# Editing an antibody Fv against an anti-sigma factor antagonist

The target was an anti-sigma factor antagonist from Streptomycetaceae, possibly a single domain of the protein. Its binding site combined a helical surface with neighboring loops. All structures here were modeled, so every effect on binding is a prediction and none is a measurement.

Target sequence: MTQISPSHIDPSSRATLTTARIGSVLVLRLAGELDLASGTILDEASATDASMIVFDLSRLDFCDSTGLNILLRLRLDAERRGIPVHVAAAPRQVARLLEITGAAQIFPMHDSVETAMSTLSGEQG

Starting Fv: VH: EVKLLESGGGLVQPGGSLKLSCAASGFTFSNYWMNWVRQAPGKGLEWIGEISRGSAFINYTPSLKDKFIISRDNAKNTLYLQMIKVRSEDTALYYCVRDSGIINSPFSWGQGTLVTVSA VL: QAVVTQESALTTSPGETVTLTCRSSTGAMTIRRYANWVQEKPDHLFTGLIGGASNRNPGVPARFSGSLIGDKAALTITGAQTEDEAIYFCALAGPFHAVFGGGTKLTVL

H: and L: mark the binder's heavy and light chains, and residues without a prefix belong to the target. Numbering runs sequentially along each chain.

In the starting model, H:W33 and H:F57 lay against the helix around A95, while CDR-H2 hydrogen-bonded to E99. H:E50 and H:D99 formed salt bridges with R92 and R96, respectively, and CDR-L3 rested against P91. This Fv was the first working design.

## Trial 1: L:A28->P and L:P95->K

The variant with L:A28->P and L:P95->K looked like a far better binder than the working design in the prediction. In CDR-L3, L:P95 had packed against P91 and shared a backbone hydrogen bond with R92. Lysine kept both, and its long, positive side chain added a salt bridge with D61 and a hydrogen bond to the R59 backbone. The pose shifted, and H:R53 gained a salt bridge with E99.

Position L:28 made no lasting contact before or after, so the lysine was the likelier cause, though it was not tested alone. Both edits entered the working design.

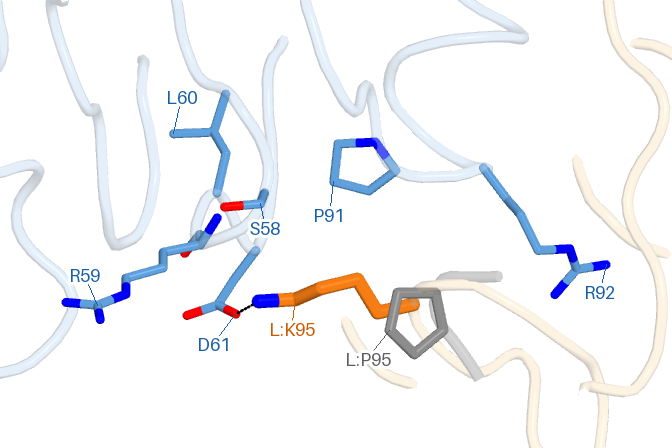
L:P95->K near R59, D61, P91 and R92, with the old side chain gray, the new one orange and target residues blue. Only one of the repeated predictions is pictured each time, with dashes for its possible hydrogen bonds; some don't hold up in repeat predictions, and the text doesn't count them.

## Trial 2: H:G54->S and L:A98->E

Carrying H:G54->S and L:A98->E, the binder was predicted to be about unchanged in binding. Both original residues had only grazed the target. The serine in CDR-H2 hydrogen-bonded to E99, and the glutamate in CDR-L3 formed a salt bridge with R92, while H:W33 stopped packing on E99. Both target residues already had polar partners, which may have left little to gain. Neither edit was kept.

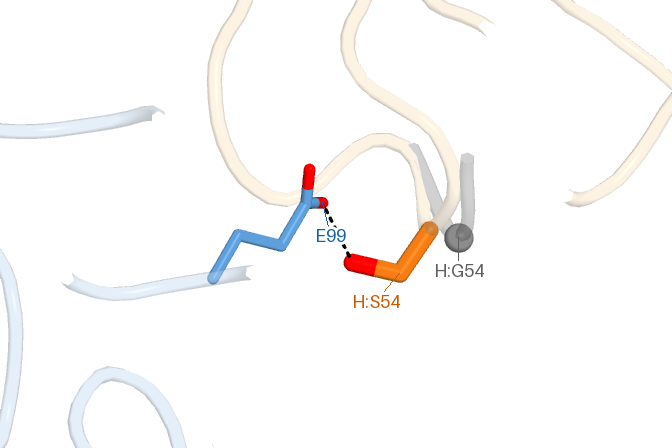
H:G54->S beside the target's E99.

## Trial 3: L:F96->Q and L:H97->Y

Following L:F96->Q and L:H97->Y, the modeled complex was much less stable. The L:F96 ring had covered S58 and P91, whereas glutamine only brushed R92. Tyrosine at L:97 stayed as peripheral as the histidine had been. H:W33 also lost its packing on A95, and H:I103 its backbone bond to R96. A flexible amide was probably a poor substitute for a flat ring against proline. The pair was dropped.

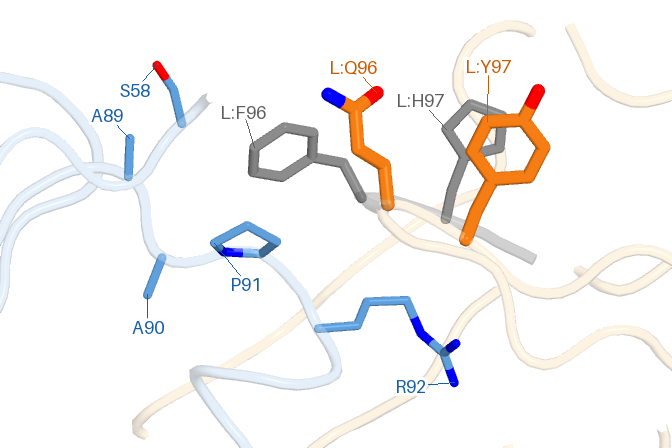
L:F96->Q and L:H97->Y with S58, A89, A90, P91 and R92.

## Trial 4: H:W33->H, H:I103->Y, L:G94->D and L:K95->S

This four-edit variant was predicted to bind far worse than the working design. It could not be placed reliably on the target, so its contacts were unknown. Histidine offered less surface than the CDR-H1 tryptophan that had spanned A95, R96 and E99, and serine lacked the reach and charge of L:K95. H:I103 and L:G94 had bonded through their backbones to R96 and R92. No single edit could be blamed, and none was retained.

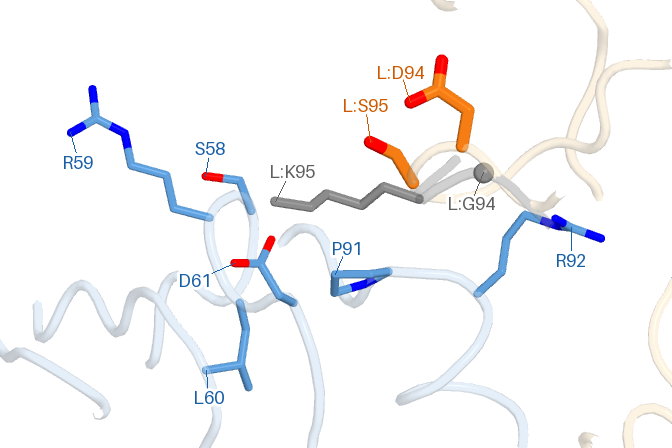
L:K95->S and L:G94->D near D61, P91 and R92, with the variant laid onto the earlier design's pose.

## Trial 5: H:R53->A, H:N104->D, L:K95->P and L:A98->L

Carrying these four edits, the binder was greatly impaired in predicted binding. H:A53 kept a backbone bond to E99 but lost the arginine's salt bridge. Restoring proline at L:95 preserved the backbone bond to R92 and gave up R59 and D61. In CDR-H3, H:D104 lost the asparagine's hydrogen bond to R92, and L:L98 found no stable partner. Removing positive charges that faced acidic residues plausibly drove the decline. The working design stood.

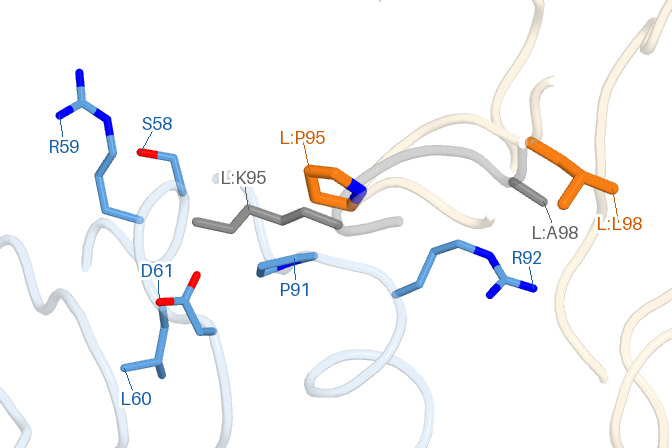
L:K95->P and L:A98->L with R59, D61, P91 and R92.

## Trial 6: H:F57->Y, H:N59->S, H:G101->R and L:F96->L

Following these four edits, the complex was computed to be far less stable, and its pose was uncertain. H:F57 had packed against A95, E99, A104 and M109, a largely nonpolar patch that might not accommodate a hydroxyl. Leucine removed the ring over P91. H:N59 and H:G101 had been marginal contacts, though the new arginine risked repulsion from R96. These explanations remained tentative, and the edits were discarded.

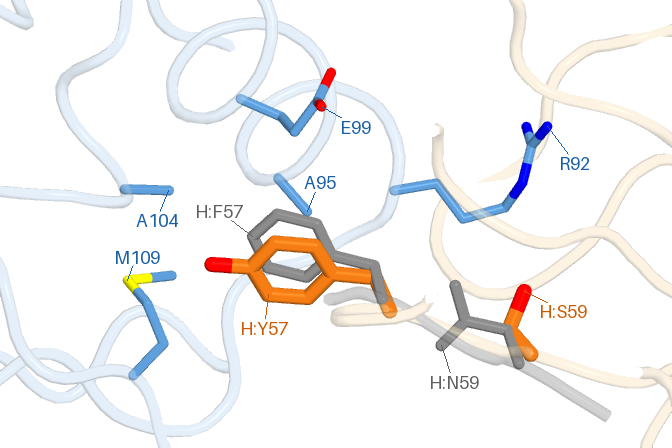
H:F57->Y and H:N59->S near R92, A95, E99, A104 and M109.

## Trial 7: H:F57->D and L:R32->V

The variant with H:F57->D and L:R32->V looked like a much worse binder in the model, which gave no dependable pose. Aspartate would have put a negative charge on the nonpolar patch, close to the acidic E99. In CDR-L1, valine could not reproduce the salt bridges from L:R32 to E33 and D35, and was short for its contact with F62. Either change could have mattered, and neither was kept.

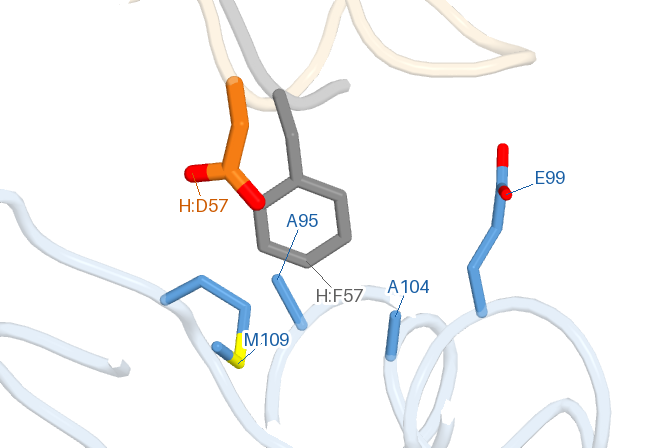
H:F57->D near A95, E99, A104 and M109, with the variant laid onto the earlier design's pose.

## Trial 8: H:F57->L, H:D99->Y, H:N104->E and L:K95->T

Carrying these four edits, the binder was expected to bind far more weakly. Its placement was again unresolved. Leucine kept H:57 nonpolar but removed the ring, while tyrosine and threonine removed the charges that had paired with R96 and D61. Glutamate replaced an asparagine that had bonded to R92. The effects could not be separated, and the working design was left unchanged.

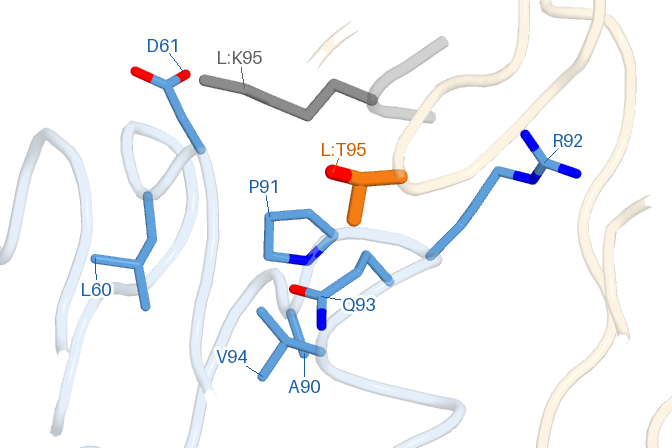
L:K95->T near D61, P91 and R92, with the variant laid onto the earlier design's pose.

## Trial 9: H:R53->A, H:D99->E, H:I102->G and H:N104->L

Following these four edits, the predicted complex was much less stable. H:A53 again lost the salt bridge to the target's E99. The longer acid at H:99 switched from R96 to R92, H:L104 gave up the hydrogen bond to R92, and H:102 remained marginal. L:R32 also lost its bridge to D35. The shared decline with trial 5 cast suspicion on H:R53->A without isolating it. Nothing was carried forward.

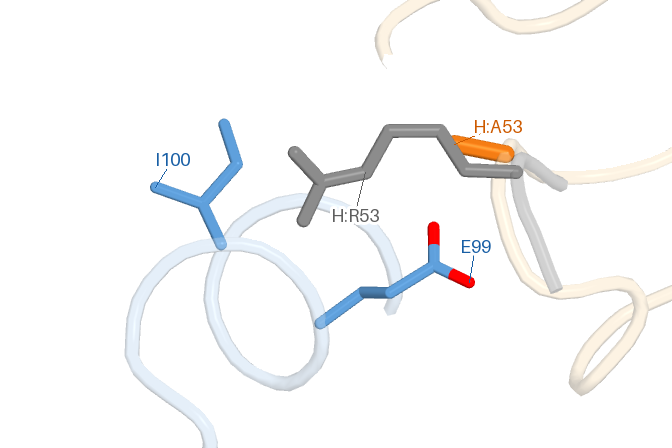
H:R53->A beside the target's E99 and I100.

## Trial 10: H:A56->I, H:D99->E, H:N104->F and L:A93->S

This four-edit variant looked like a better binder than the working design in the prediction. H:I56 packed on M109, where alanine had made no steady contact, and neighboring H:F57 gained contact with L98. The hydroxyl of L:S93 hydrogen-bonded to R92, which alanine had only skimmed. H:F104 gave up its predecessor's bond to R92 and lay loosely near both R92 and R96. This time H:E99 kept the salt bridge to R96.

Broader nonpolar packing and a replacement partner for R92 could explain the gain, but credit belonged to the set. All four edits joined the working design.

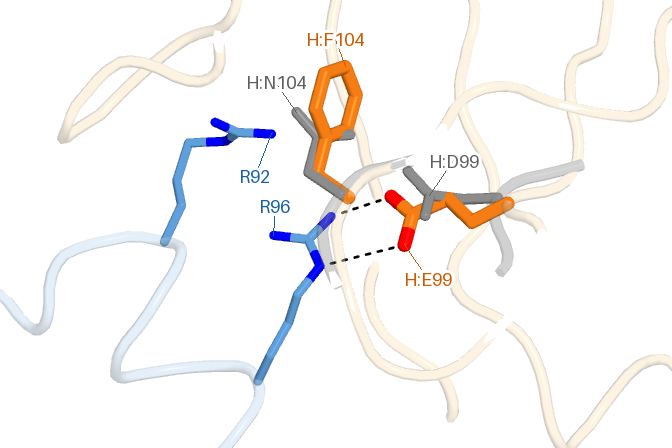
H:N104->F and H:D99->E with R92 and R96.

## Trial 11: L:G94->Q and L:A98->E

Carrying L:G94->Q and L:A98->E, the binder was essentially unchanged in predicted binding. L:Q94 lost glycine's backbone bond to R92, while L:E98 turned a faint contact with that arginine into a salt bridge. H:I103 gained packing on Q93 and R96, and L:K95 packed less against D61. Gains and losses may have canceled, and the edits were not adopted.

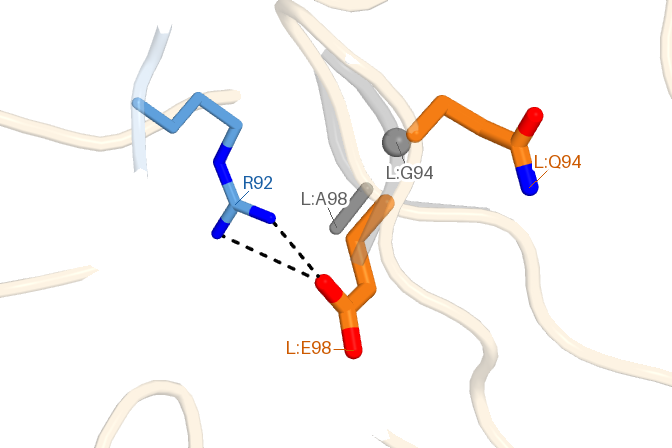
L:G94->Q and L:A98->E around R92.

## Trial 12: H:I102->G, L:R32->S, L:G94->N and L:A98->V

Following these four edits, the modeled complex was about equally stable. L:S32 gave up the arginine's contacts with E33, D35 and F62 and instead hydrogen-bonded to D61, while L:I31 packed on F62. L:N94 preserved the backbone bond to R92, and H:102 and L:98 stayed peripheral. H:R53 lost its salt bridge to E99. Neither that bridge nor L:R32 therefore seemed indispensable here, which made H:F57->D the stronger suspect in trial 7. The working design was retained.

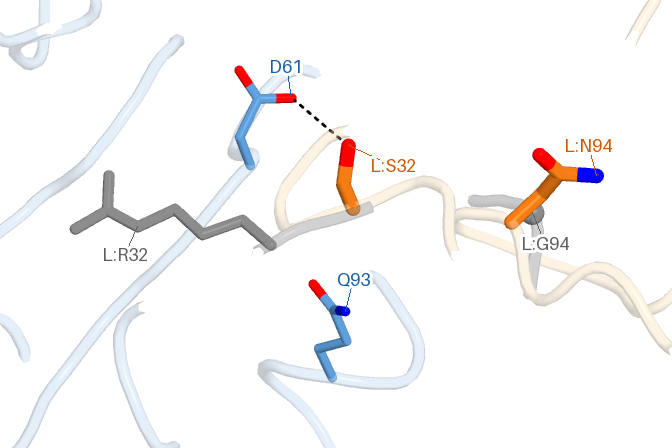
L:R32->S and L:G94->N with D61 and Q93, with the old binder laid onto the new pose.

## Trial 13: H:S52->T, H:F57->R, L:G94->Y and L:A98->G

This four-edit variant was computed to be a far worse binder than the working design. H:R57 reached D111 and the A90 backbone but abandoned the ring's packing on A95, L98, A104 and M109. H:T52 lost serine's hydrogen bond to E99, and H:E50 lost its bridge to R96. L:Y94 kept the backbone bond to R92, and L:G98 remained marginal. The new polar contacts probably could not repay the lost packing. The edits were set aside.

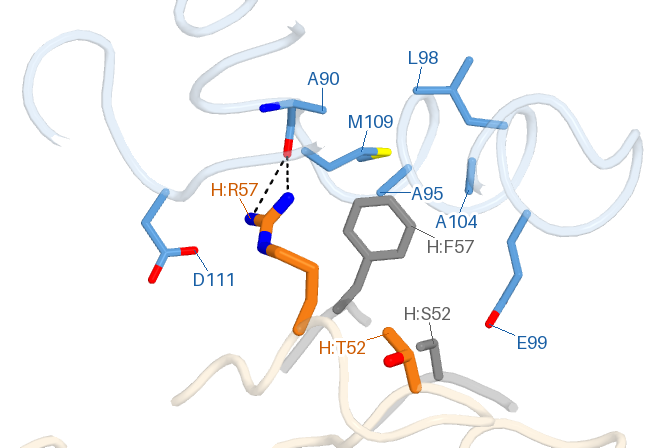
H:F57->R and H:S52->T with A90, A95, L98, E99, M109 and D111.

## Trial 14: H:G54->S and L:A98->E

Carrying H:G54->S and L:A98->E, the binder showed about the same predicted binding as the working design. Serine added a side-chain bond to E99 alongside the existing backbone bond, and glutamate again paired with R92. Meanwhile, H:R53 lost its bond to the E99 backbone and L:R32 its bridge to D35. As in trial 2, the added polar contacts brought no net benefit and were not kept.

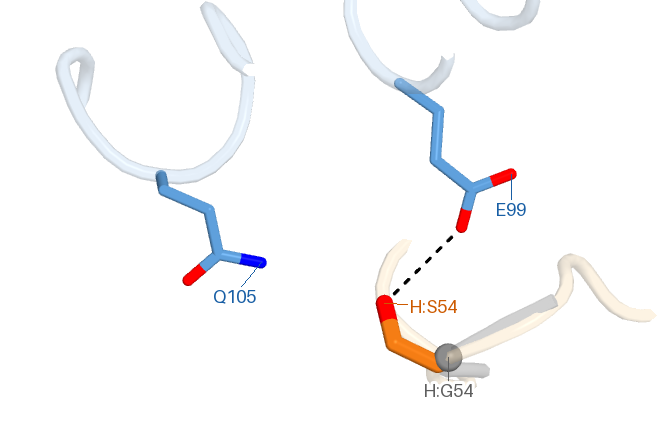
H:G54->S beside E99 and Q105.

## The resulting design

The best design came from trial 10. It carried H:A56->I, H:D99->E, H:N104->F, L:A28->P, L:A93->S and L:P95->K, and was predicted to bind far better than the starting Fv, with a confidently modeled interface.

Final Fv: VH: EVKLLESGGGLVQPGGSLKLSCAASGFTFSNYWMNWVRQAPGKGLEWIGEISRGSIFINYTPSLKDKFIISRDNAKNTLYLQMIKVRSEDTALYYCVRESGIIFSPFSWGQGTLVTVSA VL: QAVVTQESALTTSPGETVTLTCRSSTGPMTIRRYANWVQEKPDHLFTGLIGGASNRNPGVPARFSGSLIGDKAALTITGAQTEDEAIYFCALSGKFHAVFGGGTKLTVL

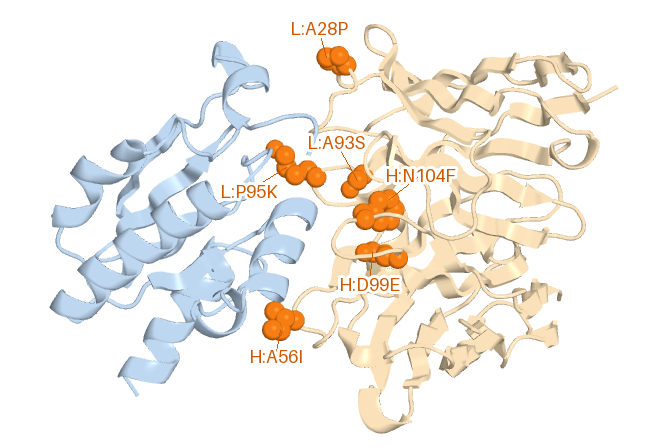
The whole final complex, with the target pale blue, the binder pale orange and side chains that differ from the start as orange spheres.

## What this target wanted from a binder

The predictions favored phenylalanine at H:57 over the A95, L98, A104 and M109 patch, with isoleucine beside it at H:56. They also favored phenylalanine at L:96 against P91, and lysine at L:95 reaching D61 and the R59 backbone. Around the helix, the best model used H:W33 for packing, H:S52 and H:R53 to engage E99, acids at H:50 and H:99 to meet R92 and R96, and L:S93 to bond to R92.

The predictions argued against replacing H:F57, L:F96, L:K95 or H:R53, since every variant that did so fared far worse, although always alongside other edits. L:32 and L:94 tolerated some substitutions. Adding further polar partners for E99 and R92 through H:S54 and L:E98 offered no computed advantage.